Side-chain changes in a minibinder against TodT

This site on the response regulator TodT mixes two kinds of chemistry. Leucine, isoleucine, valine and methionine side chains lie close to charged residues and to loops bearing histidine and tyrosine, so a binder must fit a surface where oily and polar groups are neighbours. All structures and outcomes here are computed rather than measured, with each effect drawn from a comparison of predicted interfaces.

Target sequence: MSEQALISIVDDDQSFRDSMRRLLKSLGYPVAVFSSAGEFLASPELAATTCLVADVHMPAMTGIDLYKSLTEGGHAIPTILVTAYPDDIVQDLMLSLGVKCYLSKPLEEAHLIRCLRSVFARGTGEPGR

Starting minibinder, 93 residues: GVEEIKKILKKLLKEHIDKEKEEHAKKHGPKYSLRDLLMDLLIAIYAVHMEIKAAVKKSNAGDKEELERKAVKILKEVFREVAAEEIEEFKNQ

In silico complex, binder last:
């Protein structure tokens, strides 16, 4: 059994989830998508996720709340947060707390790819081919 | 004016920080680290920013983007003050 770089996408916007699934699959990553933080946290994919991409602006449980929940639960999942409302203070704080990247929407493919490369720099979580 | 807006935003930030601290204590007991505080500060400024956006959306302002931008600039100034106070209090516990 080879380890797969499962990337989980959490965003309440179906168009974003579809676009991300297509992009990441084209890059060779296995992808799981979720419409809410609660759906992701309850899923069997939680234990298999090697990188999380989560929108900050989600109803009920935001991407920031999700990151806090994962940290408190002892899950050391490399996390990329995305937002339509970038903020330098929030970015600095997120990075200091271990968030791998804080990316603005609309996402540029090059920025996401650089971030994923940083997450998987030591050979962990290679694309599936 | 600006000073009244600062007072409002400072109150909202402290309320959100206190709410997160209470939830942490209920869930995890009295252990509370510096990282927990920094996370709660992050959640608080974001929550207040979203409240600003909602209030601006409901307003009759002619230029809602400018109104939000001005309010967020003030929020950032207040946040630096509140965060410094919270961290200092944490270190002196």

The binder's second helix supplies most of the starting interface, laying L38, M39, L42 and I43 across a patch around target I64 and L97. Its first and third helices add flanking contacts. The starting design is the current lead until a variant outscores it, and each trial builds on the lead of the moment.

Trial 1 combines L38M and L42W in the second helix, and predicted binding is greatly reduced. Binder L38 originally rests on target L97, and L42 sits among target I64, V90, L93, M94 and L97. The variant has no reliable placement. Tryptophan may be too bulky here, but the two changes cannot be judged separately.

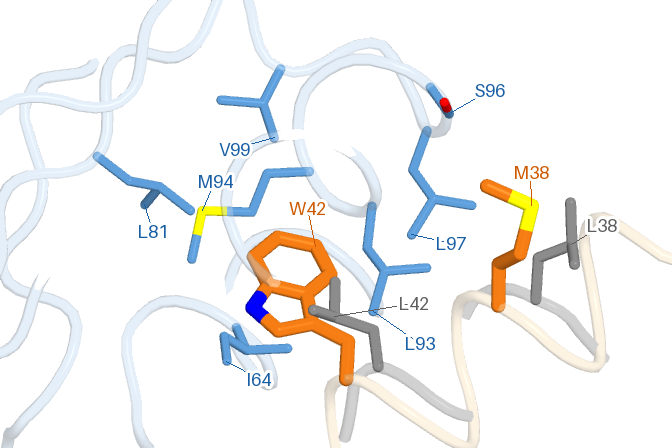
L42W and L38M near target I64, L93, M94 and L97, with old side chains gray, new ones orange and target residues blue. These views use one predicted model apiece and draw its polar contacts as dashes; only those that persist from model to model count as bonds in the text.

Trial 2, R35F in the second helix, scores below the current lead. The arginine touches target L97 and hydrogen-bonds to its backbone. Phenylalanine reaches target Y67, T71 and L97 but cannot form that bond, and the added packing apparently does not replace what a polar side chain offers.

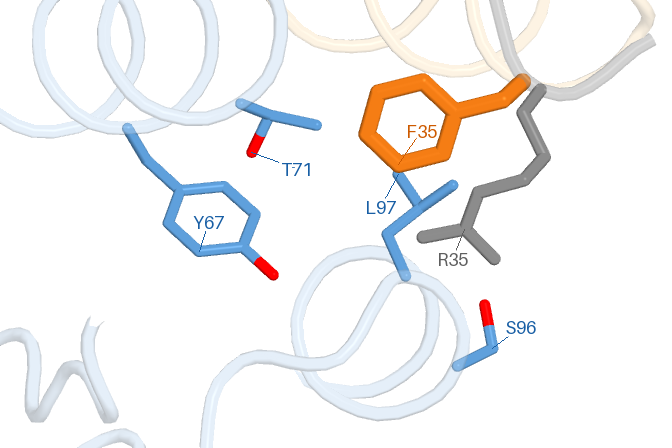
R35F beside target Y67, T71 and L97.

Trial 3 pairs L38M with I43F, and computed binding goes down sharply. Binder I43 lies against target I64 and K68 in the lead, whereas the variant cannot be positioned with confidence. A ring may crowd that spot, although L38M, shared with trial 1, could also be responsible.

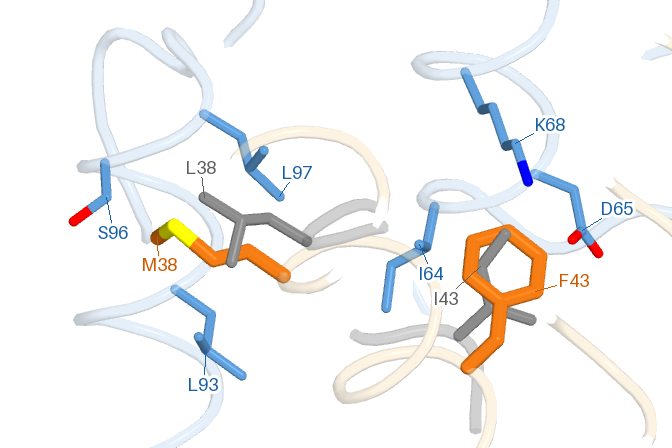
I43F and L38M with target I64, K68, L93 and L97.

Trial 4 makes Y46F in the second helix, and the modelled interaction gets much stronger. Tyrosine contacts target V56, H57, T62 and I64, with a hydrogen bond to H57. Phenylalanine gives up that bond and T62 but reaches target V90 and M94, while binder H49 gains target H57 and Y85. Some contacts elsewhere, including two binder residues' packing on target I89, are lost. Removing the hydroxyl plausibly spares the cost of burying a polar group in a mostly oily pocket. This variant becomes the current lead.

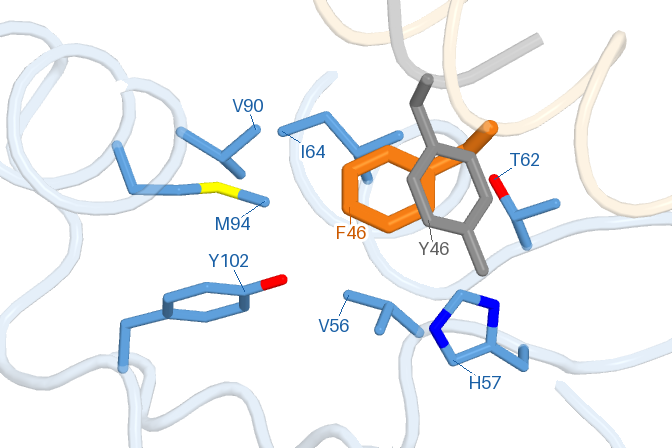
Y46F among target V56, H57, I64, V90 and M94.

With R35Y and D40F in trial 5, predicted binding is reduced. Tyrosine keeps the hydrogen bond to the backbone of target L97. On the same helix, binder D40 loses its salt bridge to target K68, and the phenylalanine finds no lasting partner. The lost charge pair may matter, but neither change is isolated.

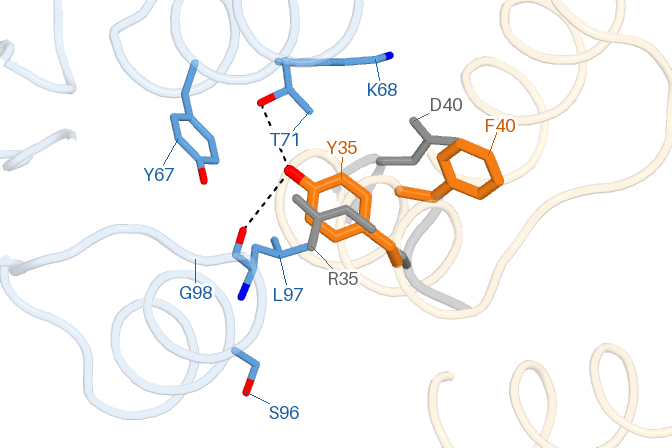
R35Y and D40F near target K68, T71 and L97.

Trial 6, L42G, leaves predicted binding essentially unchanged. Glycine only grazes target I64, L93 and M94, where leucine packs extensively. New contacts, including binder I45 with target I89 and binder K53 with target Y85, may compensate. The lead keeps its leucine.

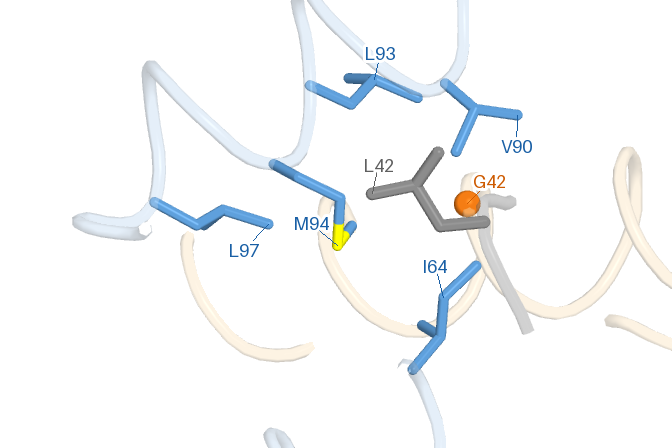
L42G facing target I64, V90, L93, M94 and L97.

Trial 7 introduces H28N in the first helix and scores above the current lead. Histidine only brushes target E72, and asparagine has no stable target contact, so the local contacts do not explain the gain. Binder V72 and K76 newly meet target Y85, which may reflect a small shift in the pose. H28N is carried forward with Y46F.

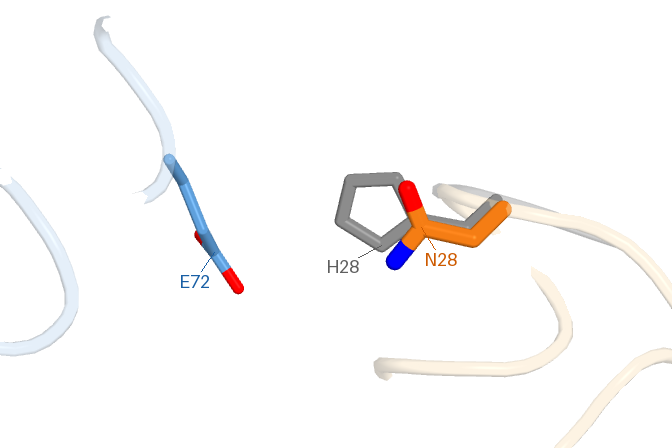
H28N and target E72.

In trial 8, R80Y in the third helix makes the modelled interaction much weaker. Both side chains lie against target I89. Elsewhere, some contacts form, but binder L38, M39 and F46 lose their hold on target L93, I64 and M94, respectively. The cost may come from this disturbed central packing.

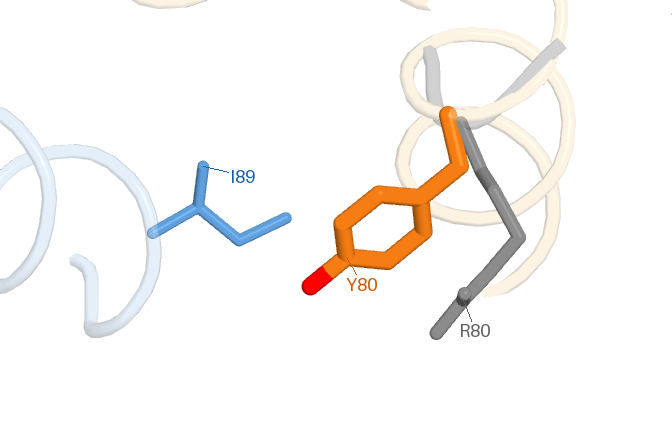
R80Y beside target I89, with the old binder laid onto the new pose.

Trial 9 tests L42E, and computed binding falls steeply. Leucine's nonpolar contacts give way to a complex with no dependable pose. A carboxylate among target I64, V90, L93, M94 and L97 would probably shed its water without finding a polar partner.

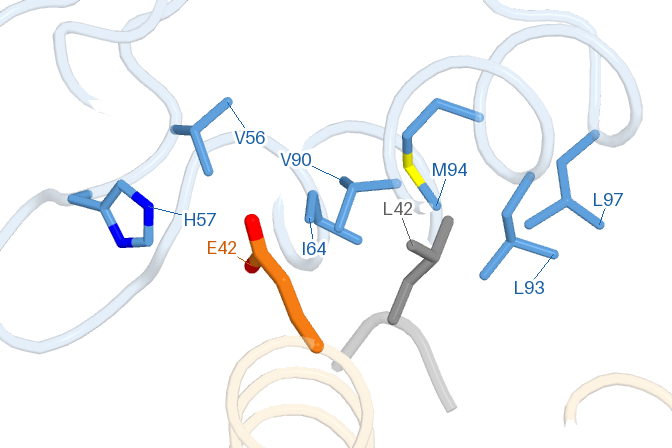
L42E amid target I64, V90, L93, M94 and L97.

Trial 10 places the opposite charge there with L42R, which scores far below the current lead. Again the binder's placement is uncertain. Since glycine is tolerated, the likely problem is putting charge or excess bulk into this patch, more than losing leucine.

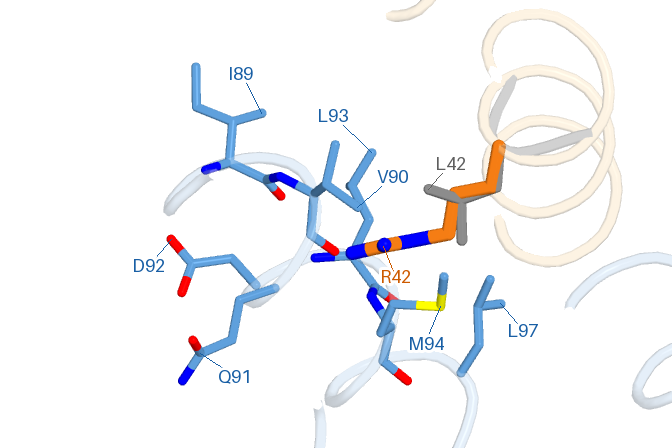
L42R near target V90, L93, M94 and L97, with the variant laid onto the earlier design's pose.

Trial 11 brings together L38I and K76Q, and predicted binding is improved. Isoleucine touches target L93 and L97 just as leucine does. In the third helix, lysine hydrogen-bonds to the backbone of target Y85 and P86, while glutamine keeps the Y85 bond and the packing against target D87. Such similar contacts neither explain the gain nor show which change supplies it. Both enter the current lead.

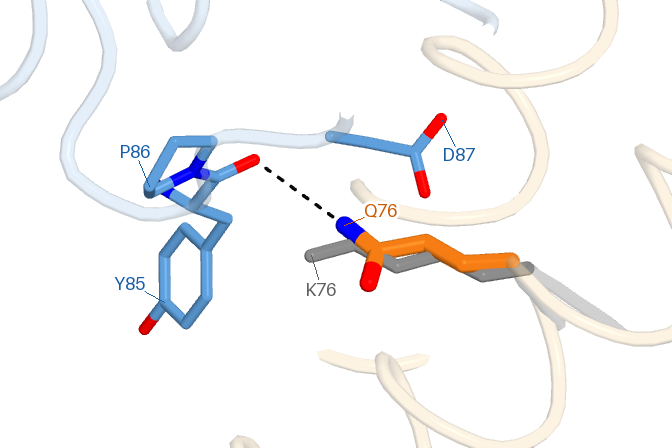
K76Q alongside target Y85, P86 and D87.

Trial 12, M50L with E68N, scores about level with the current lead. Binder M50, in the second helix, skims target M58, P59 and T62, and leucine settles against T62. Binder E68, in the third helix, both packs against and hydrogen-bonds to target Y85, and asparagine retains only the bond. Neither change is kept.

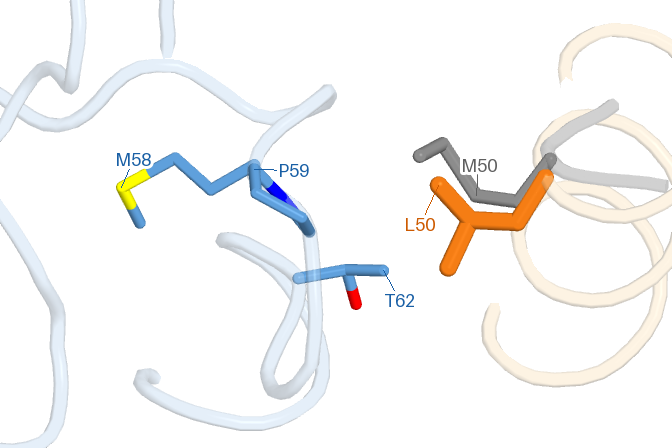
M50L by target M58, P59 and T62.

After R35K in trial 13, computed binding holds steady. Lysine still touches target L97 but lacks the backbone hydrogen bond. That bond therefore seems dispensable, and the contrast with phenylalanine suggests that a flexible, positive side chain suits this position. Arginine stays.

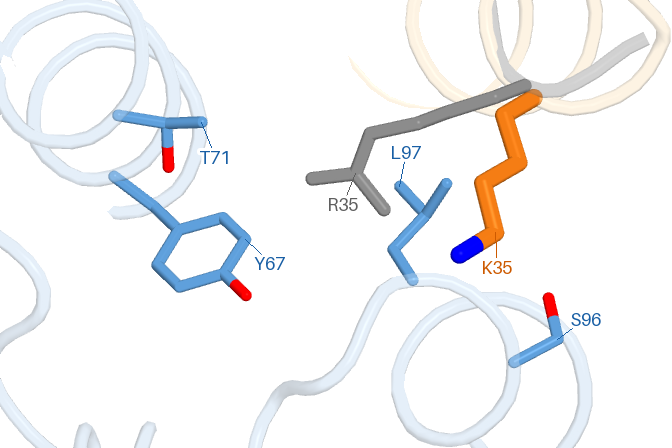
R35K near target Y67, T71 and L97.

Trial 14 removes a ring with F46A, and the modelled interaction is about as strong as before. Alanine touches only target T62 in place of phenylalanine's broad set of partners, so the contacts do not account for this tolerance. The result fits the idea that Y46F helps by removing the hydroxyl more than by adding packing. The lead retains F46.

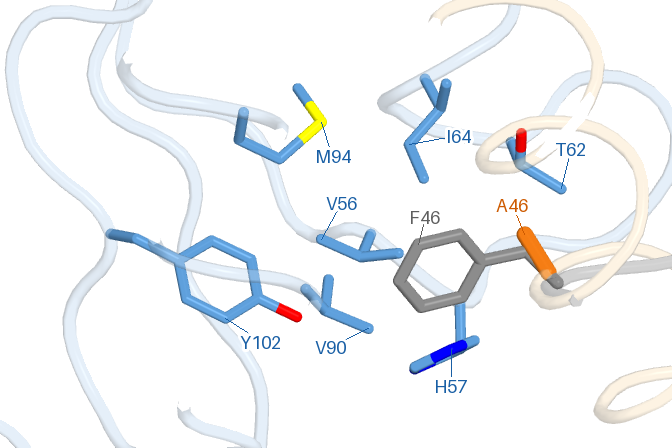
F46A with target V56, H57, T62, I64, V90 and M94.

Trial 15 makes H49Y in the second helix, with no clear effect on predicted binding. Either ring lies against target H57 and Y85, which suggests that the two do the same job. Histidine remains.

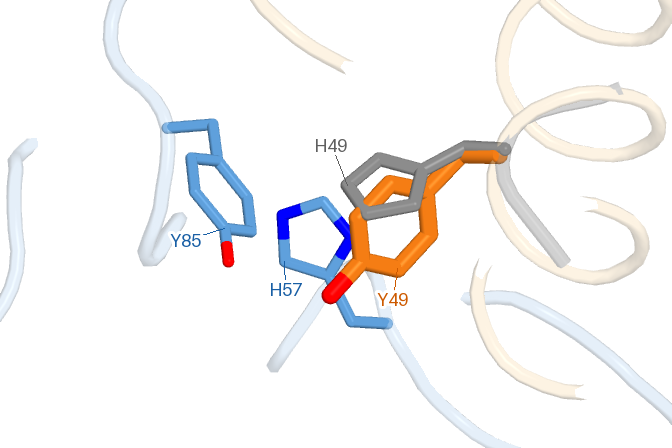
H49Y next to target H57 and Y85.

Trial 16, M50R, scores much the same as the current lead. Arginine trades methionine's glancing loop contacts for a hydrogen bond to the backbone of target A60. Competition from water may leave such a bond worth little, and the change is not adopted.

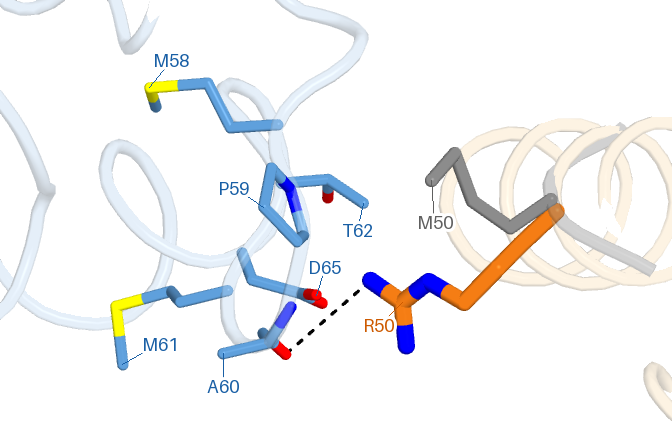
M50R near target M58, P59, A60 and T62.

With I43L in trial 17, computed binding stays about where it was. Leucine keeps isoleucine's contacts with target I64 and K68 and adds target D65. These equally sized nonpolar side chains appear interchangeable, and I43 is retained.

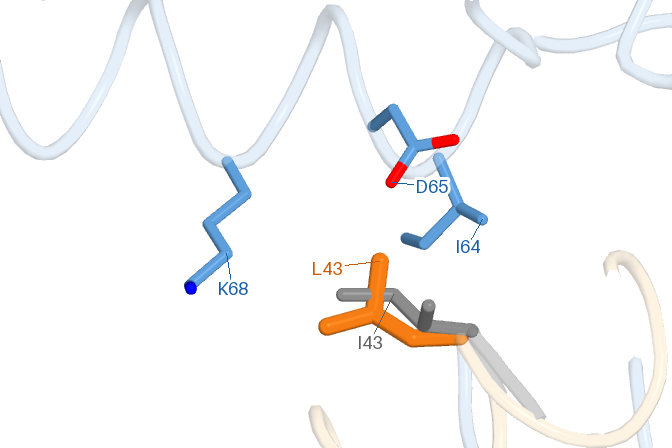
I43L against target I64, D65 and K68.

The best design overall is the variant from trial 11, carrying H28N, L38I, Y46F and K76Q. It scores far above the start, and its interface is predicted with confidence.

Its sequence: GVEEIKKILKKLLKEHIDKEKEEHAKKNGPKYSLRDLIMDLLIAIFAVHMEIKAAVKKSNAGDKEELERKAVKILQEVFREVAAEEIEEFKNQ

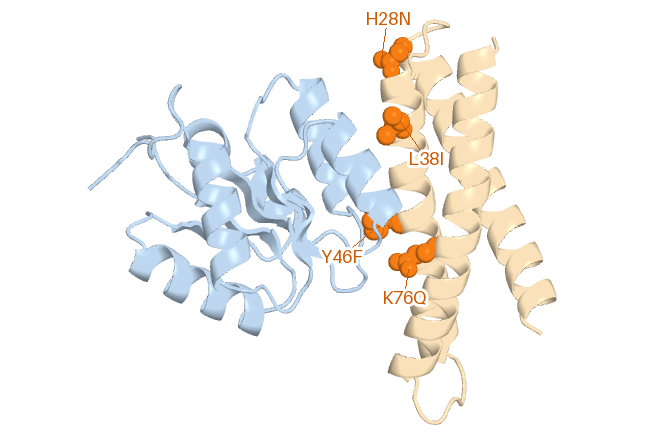
The whole final complex, with the target pale blue, the binder pale orange and side chains that differ from the start as orange spheres.

The predictions favor a binder whose second helix presents a nonpolar face, here I38, M39, L42, I43 and F46, to the target patch around I64, V90, L93, M94 and L97. Binder position 42 accepts leucine or even glycine, but charge of either sign is strongly disfavored. Position 46 does better with phenylalanine than tyrosine and tolerates alanine, so a residue with many contacts is not necessarily essential. Position 43 takes isoleucine or leucine. Large aromatics at 42 or 43 and methionine at 38 deserve caution, though they are tested only in paired changes.

Around that face, the predictions favor arginine or lysine at binder position 35 beside target L97, and histidine or tyrosine at 49 against target H57 and Y85. Binder position 50 is permissive, and asparagine is preferred to histidine at 28. On the third helix, binder E68, V72 and Q76 engage target Y85, with the glutamine supported only together with I38, while binder F79 and R80 cover target I89. Replacing the flanking arginines with aromatic rings, as in R35F or R80Y, lowers predicted binding and is best avoided.